The target is the transcriptional regulator GlxA family with amidase domain, from Pseudomonadota.

Target sequence, possibly a single domain of the protein: MSRRTFTRHFQKATGMTVVAWLVSERLRQGRELLETTSLSVEAIAERIGFHTATSFRQHFKQHHRVSPRDWRKTFGETA

Starting minibinder sequence: SRRIRELLQTLKEALKFGEDNAGNPEDRELAIVVLRGFARYLKRLLAASAEGRKMLKEKDRAERKARAFIRRYQ

Co-folded model of the target and the binder:
Amino acid sequence: MSRRTFTRHFQKATGMTVVAWLVSERLRQGRELLETTSLSVEAIAERIGFHTATSFRQHFKQHHRVSPRDWRKTFGETA
Amino acid sequence: SRRIRELLQTLKEALKFGEDNAGNPEDRELAIVVLRGFARYLKRLLAASAEGRKMLKEKDRAERKARAFIRRYQ
């Protein structure tokens, strides 16, 4: 199976490019950690595979419409 | 369940892609990254429902093959 065929099949099956899927998966993991832990945003970004916290914040805000900090304030574990 | 089966097929295709292209370092690395991340993603998705849990056996077989590939080319 060629790289071109694989990436095409991946996009057809998932609705996303391989790269976009990896970013989306990392953001989902980041959201879970924001909700369930007290890890800093910087530590979360590093753990889930973002090169920088700035990139993580930017992608997270684009996808979820709020910052990681604000997400934690709204949906984080307080109960 | 059709979506879960399609995702299982995607994991198997990632393995096939990696095996067919193991001689190319860039393709090998892409395959490894996808195999690690997608197997984890699919495991969480399947574990979240009783229907998904019944498919864990097939997922475990594919994951063992994926781990063998990763070990060979690390």

Every complex described here is a computed model, and every binding outcome is a prediction rather than a measurement.

## Candidate 1: F17V

Phe17, on the binder's first helix, rests against target Met1, Ser2, Arg3 and Phe6. With F17V, the candidate scores below the starting design, so Phe17 stays. The variant cannot be placed reliably on the target. Valine is probably too short to cover the surface that the aromatic ring spans.

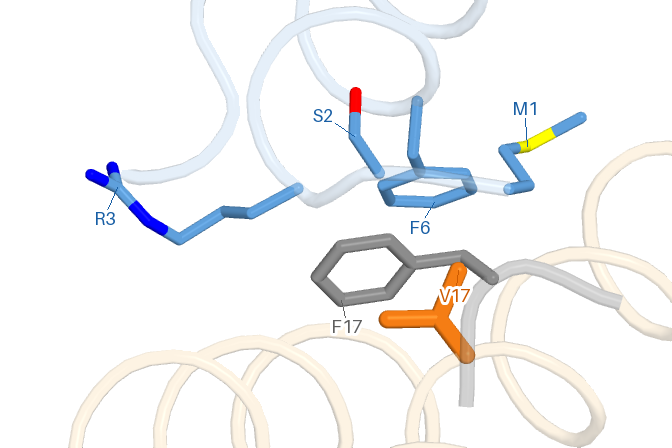
F17V beside target Met1, Ser2, Arg3 and Phe6, with the old side chain in gray, the new one in orange and target residues in blue. Throughout, dashed lines are the polar contacts of just the one model drawn; the description keeps to bonds found in a majority of the models.

## Candidate 2: D20H

D20H replaces a first-helix aspartate that hydrogen bonds to the backbone of target Met1. The substitution is predicted to be tolerated, but brings no advantage and is not kept. Histidine only grazes Met1, while new contacts appear elsewhere, including binder Leu7 with target Thr14 and binder Val34 with target Phe10. These may offset the lost hydrogen bond.

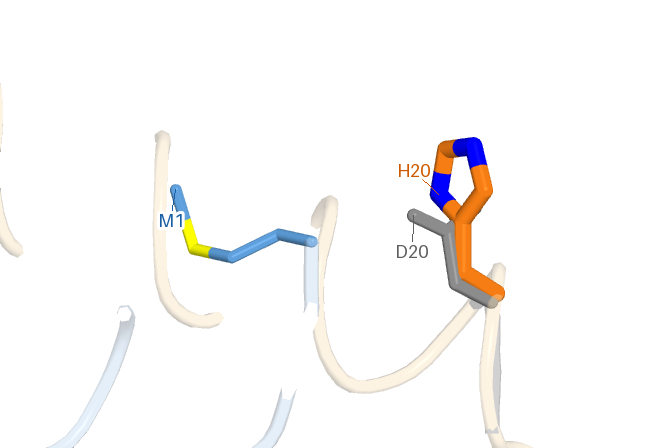
D20H near target Met1, with the old binder laid onto the new pose.

## Candidate 3: A14S

Binder Ala14 sits against target Phe6, and A14S adds a hydroxyl to this small first-helix side chain. The candidate scores level with the starting design, and alanine is retained. Serine still touches Phe6, which suggests that either small residue fits beside the ring.

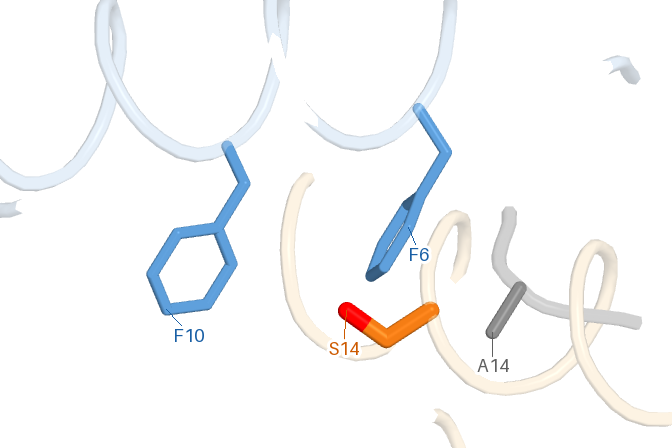
A14S with target Phe6 and Phe10.

## Candidate 4: E13D, A14K, G37F and F38L

On the binder's first helix, E13D shortens a residue touching target Met1 and His9, and A14K lengthens one touching target Phe6. On the second, G37F adds a ring near target Trp21, and F38L removes one that lies against target Phe10 and Trp21.

Together they are predicted to be damaging, and none is carried forward. No dependable binding arrangement emerges. Lysine may crowd Phe6, or leucine may cover the aromatic surface poorly, but the effects cannot be separated.

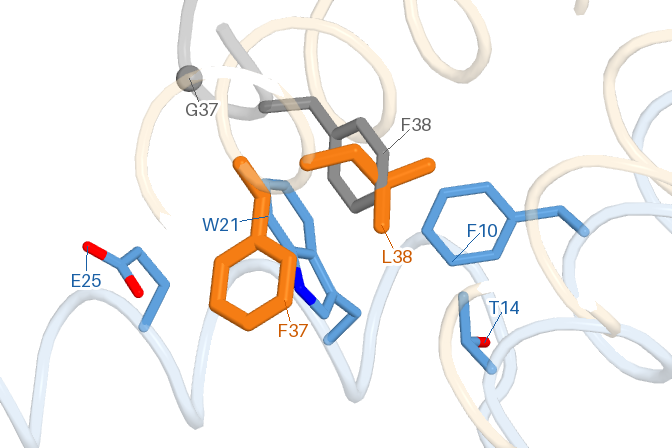
F38L and G37F among target Phe10, Thr14, Trp21 and Glu25, with the variant laid onto the earlier design's pose.

## Candidate 5: V33T

Val33, on the binder's second helix, contacts target Leu22. V33T exchanges one of its methyl groups for a hydroxyl. The predicted effect is positive, and this becomes the best design so far.

Threonine keeps the Leu22 contact, and binder Leu7 now meets target Ala13. The contacts offer no clear explanation, though a polar group may be more comfortable near target Arg26.

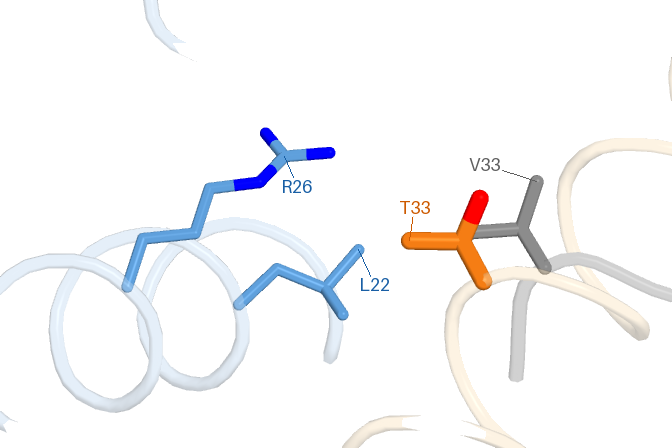
V33T with target Leu22 and Arg26.

## Candidate 6: R40Y

R40Y puts an aromatic ring in place of a second-helix arginine that only skims target Glu25 and Gln29. The candidate scores below the best design so far and is set aside. Tyrosine leans on target Arg28, but that contact may not repay the loss of a flexible, positively charged side chain near the acidic Glu25.

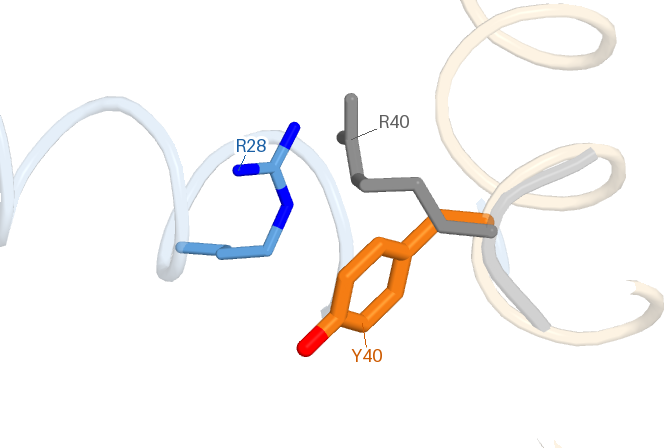
R40Y and target Arg28, with the old binder laid onto the new pose.

## Candidate 7: F17W

In the best design so far, binder Phe17 touches target Ser2, Arg3 and Phe6. Enlarging its ring through F17W is predicted to destabilize the complex, so phenylalanine remains.

Tryptophan contacts target Met1, Arg3 and Phe6 and hydrogen bonds to the Met1 backbone. However, binder Glu13, one helical turn away, loses its contacts with target Met1 and His9, including a hydrogen bond to the histidine. The larger ring seems to gain its interactions at a neighbor's expense.

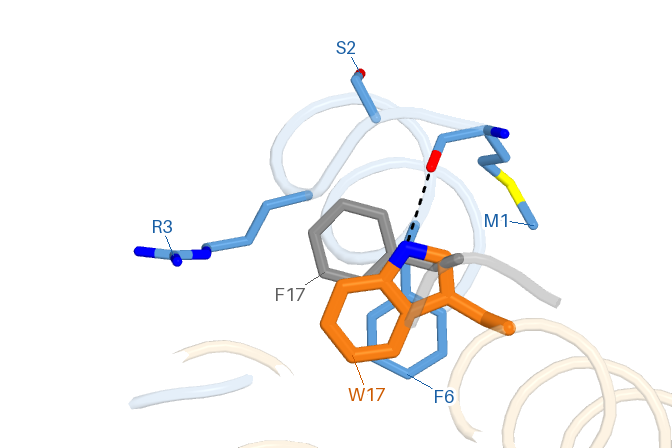
F17W with target Met1, Ser2, Arg3 and Phe6.

## Candidate 8: L30V

Leu30, on the binder's second helix, makes only glancing contact with target Arg3, Val18 and Leu22. The predicted effect of L30V is neutral, and leucine stays. Valine remains loosely beside Val18 and Leu22, while binder Phe38 loses its contact with target Phe10. Position 30 apparently contributes little in this design.

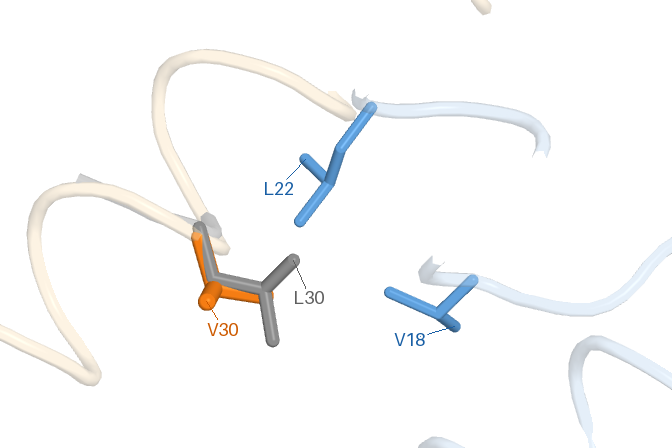
L30V near target Val18 and Leu22, with the old binder laid onto the new pose.

## Candidate 9: D27M

D27M removes the charge from a second-helix aspartate that forms a salt bridge with target Arg3. This candidate scores far below the best design so far and is dropped. Its position on the target is uncertain. Methionine cannot pair with arginine's positive charge, so the result suggests that the salt bridge is an important anchor.

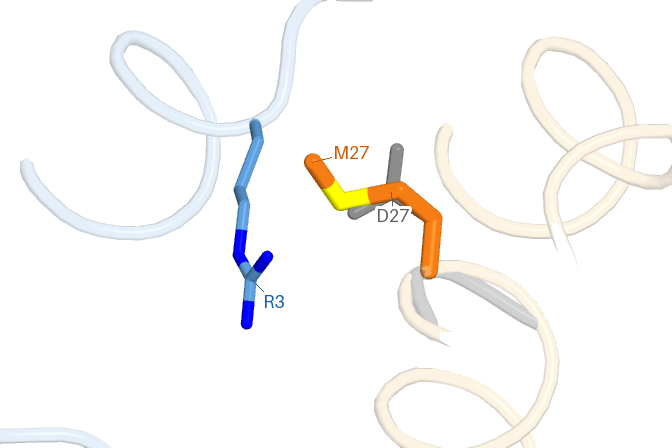
D27M and target Arg3, with the variant laid onto the earlier design's pose.

## Candidate 10: T33E

Binder Thr33 lies against target Leu22, and T33E makes it longer and negatively charged. The substitution is predicted to stabilize the complex and is carried forward.

Glutamate preserves the Leu22 contact and reaches target Arg26 to form a salt bridge, while binder Val34 also settles against Leu22. The likely advantage is that glutamate's carbon stem suits the leucine while its charged tip suits the arginine.

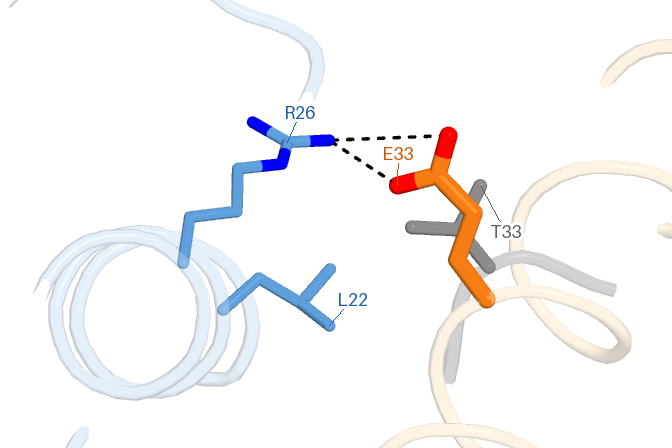
T33E with target Leu22 and Arg26.

## Candidate 11: F17H

F17H places a smaller, more polar ring where binder Phe17 meets target Ser2, Arg3 and Phe6. It is predicted to be severely damaging and is not adopted. The modeling yields no trustworthy placement. Taken with valine and tryptophan, histidine suggests that this site needs both the size and the nonpolar face of phenylalanine.

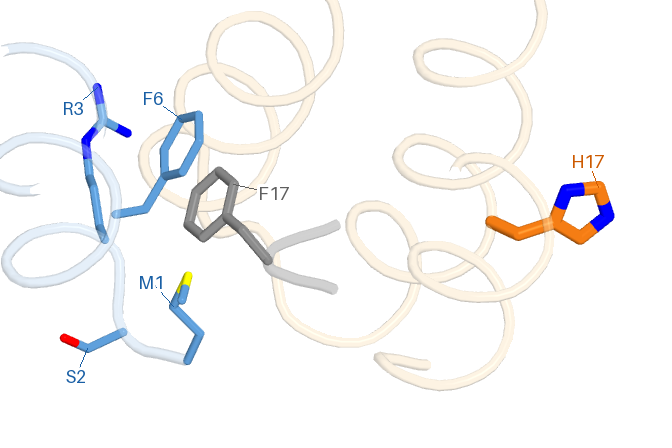
F17H beside target Met1, Ser2, Arg3 and Phe6, with the variant laid onto the earlier design's pose.

## Candidate 12: L7K, E33H, F38Y and R40V

L7K alters a first-helix residue that brushes target Ala13 and Thr14, and E33H replaces the partner of target Leu22 and Arg26. F38Y adds a hydroxyl to the ring touching target Phe10, Thr14 and Trp21, while R40V removes an arginine now hydrogen bonded to target Gln29. The combined predicted effect is negative, and the set is discarded.

Binder Lys7 gains a hydrogen bond to the Ala13 backbone, but the Arg26 salt bridge, the Gln29 hydrogen bond and the ring's Thr14 contact disappear. Any of these losses could contribute.

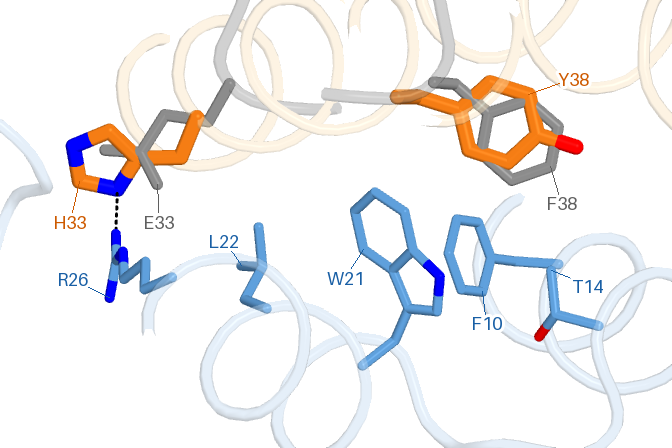
F38Y and E33H with target Phe10, Thr14, Trp21, Leu22 and Arg26.

## Candidate 13: V34M

Val34, on the binder's second helix, nestles among target Phe6, Phe10 and Leu22. Lengthening it with V34M is predicted to destabilize the complex, so valine is kept.

Methionine additionally reaches target Val18 and Trp21, but binder Asp27, Leu30 and Glu33 lose close packing with target Arg3, Val18 and Leu22, respectively. The extra bulk may wedge this stretch of helix away from the target.

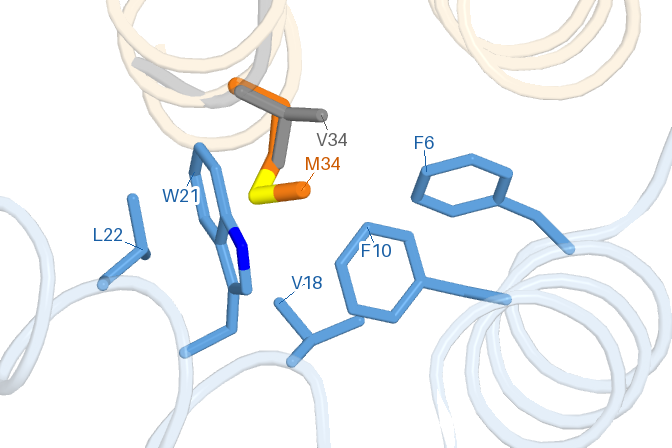
V34M with target Phe6, Phe10, Val18, Trp21 and Leu22.

## Candidate 14: G37W

Lacking a side chain, binder Gly37 hardly reaches target Trp21 and Glu25. G37W is predicted to be advantageous and joins the best design so far.

Tryptophan spreads across target Trp21, Leu22, Glu25, Arg26, Gln29 and Ile48, and binder Tyr41 gains contact with Glu25. The ring probably fills vacant space, and replacing glycine may also steady the helix. Candidate 4 had a ring here too, but its other substitutions may have masked any benefit.

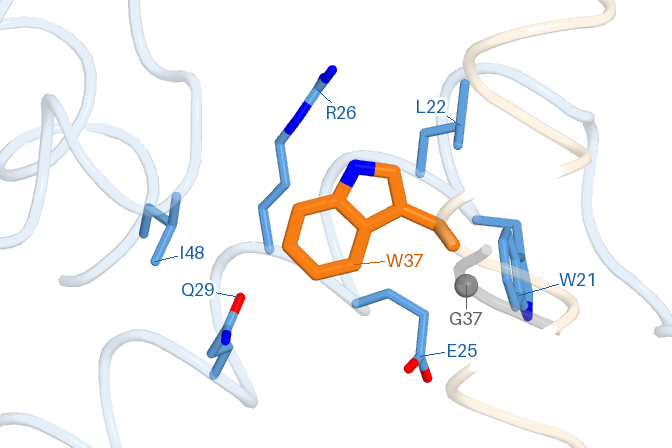
G37W with target Trp21, Leu22, Glu25, Arg26, Gln29 and Ile48.

## Candidate 15: E13D

Binder Glu13 touches target Met1 and His9 and hydrogen bonds to the latter. On its own, E13D is predicted to be tolerated, leaving the best design so far unchanged. The shorter aspartate gives up His9 and lies against target Met1 and Phe6, apparently an even trade.

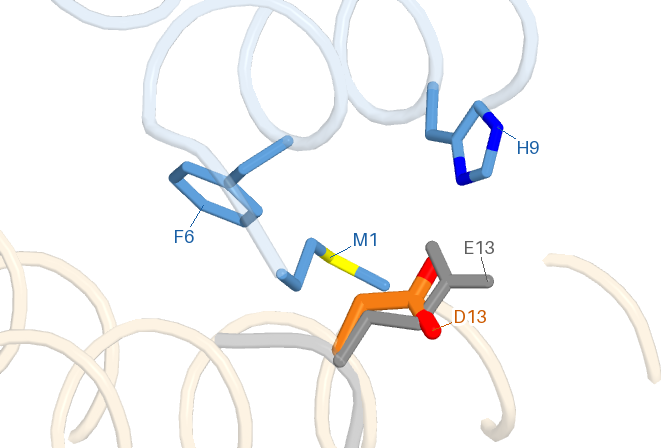
E13D with target Met1, Phe6 and His9.

## Candidate 16: E6A, E13D, E33T and Y41F

E6A changes a first-helix residue with no consistent target contact, and E13D again shortens the partner of target Met1 and His9. E33T restores threonine where glutamate engages target Leu22 and Arg26. Y41F removes the hydroxyl from a second-helix ring lying against target Trp21 and Glu25. The candidate scores above the best design so far, and all four substitutions are kept.

Binder Ala6 just grazes target Ala13, and binder Asp13 meets target Met1 and Phe6. Binder Phe41 keeps the tyrosine's partners, while Thr33 holds target Leu22 without the salt bridge. These contacts do not explain the gain. Since E13D alone is neutral and glutamate earlier scores above threonine at position 33, E6A or Y41F may help, perhaps by favoring the helix or easing burial of the ring. Neither is tested alone.

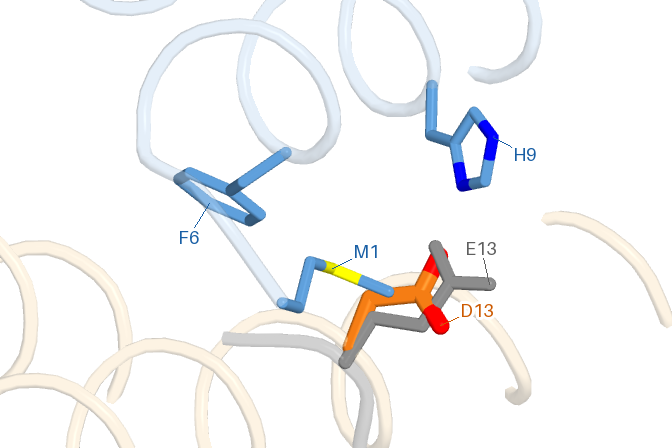
E13D, one of this candidate's substitutions, with target Met1, Phe6 and His9.

## What the predictions favor

Candidate 16 is the best design overall and scores far above the start in predicted binding. Its net substitutions are E6A, E13D, V33T, G37W and Y41F.

Final sequence: SRRIRALLQTLKDALKFGEDNAGNPEDRELAITVLRWFARFLKRLLAASAEGRKMLKEKDRAERKARAFIRRYQ

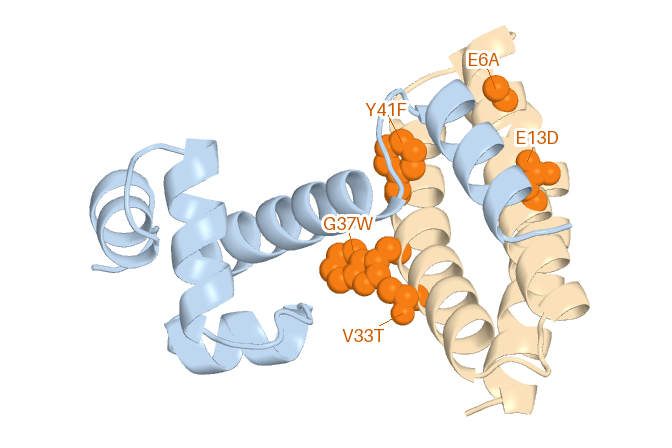
The final complex, with the target in pale blue, the binder in pale orange and side chains that differ from the start as orange spheres.

The predictions favor a binder with well-fitted aromatic residues on both helices. Phe17 covers target Ser2, Arg3 and Phe6, Phe38 covers target Phe10, Thr14 and Trp21, and Trp37 and Phe41 lie around target Trp21 and Glu25. Between them, compact side chains suit the surface at target Phe6 and Phe10: threonine at binder position 10, alanine or serine at 14, and valine at 34.

Around this core, the models favor an acidic residue at binder position 27 to pair with target Arg3. Position 33 does better with threonine or glutamate than with valine, and its salt bridge to target Arg26 appears helpful but dispensable. Binder Asp20 and Asn21 hydrogen bond to the backbone of target Met1, and binder Arg44 pairs with target Glu25. Positions 13, 20 and 30 tolerate the single substitutions tried.

The predictions argue against resizing Phe17 or making it polar, removing the charge of Asp27, lengthening Val34, or exchanging Arg40 for tyrosine. Added bulk is favored where the binder leaves room, as at position 37, and disfavored where it costs neighboring residues their contacts.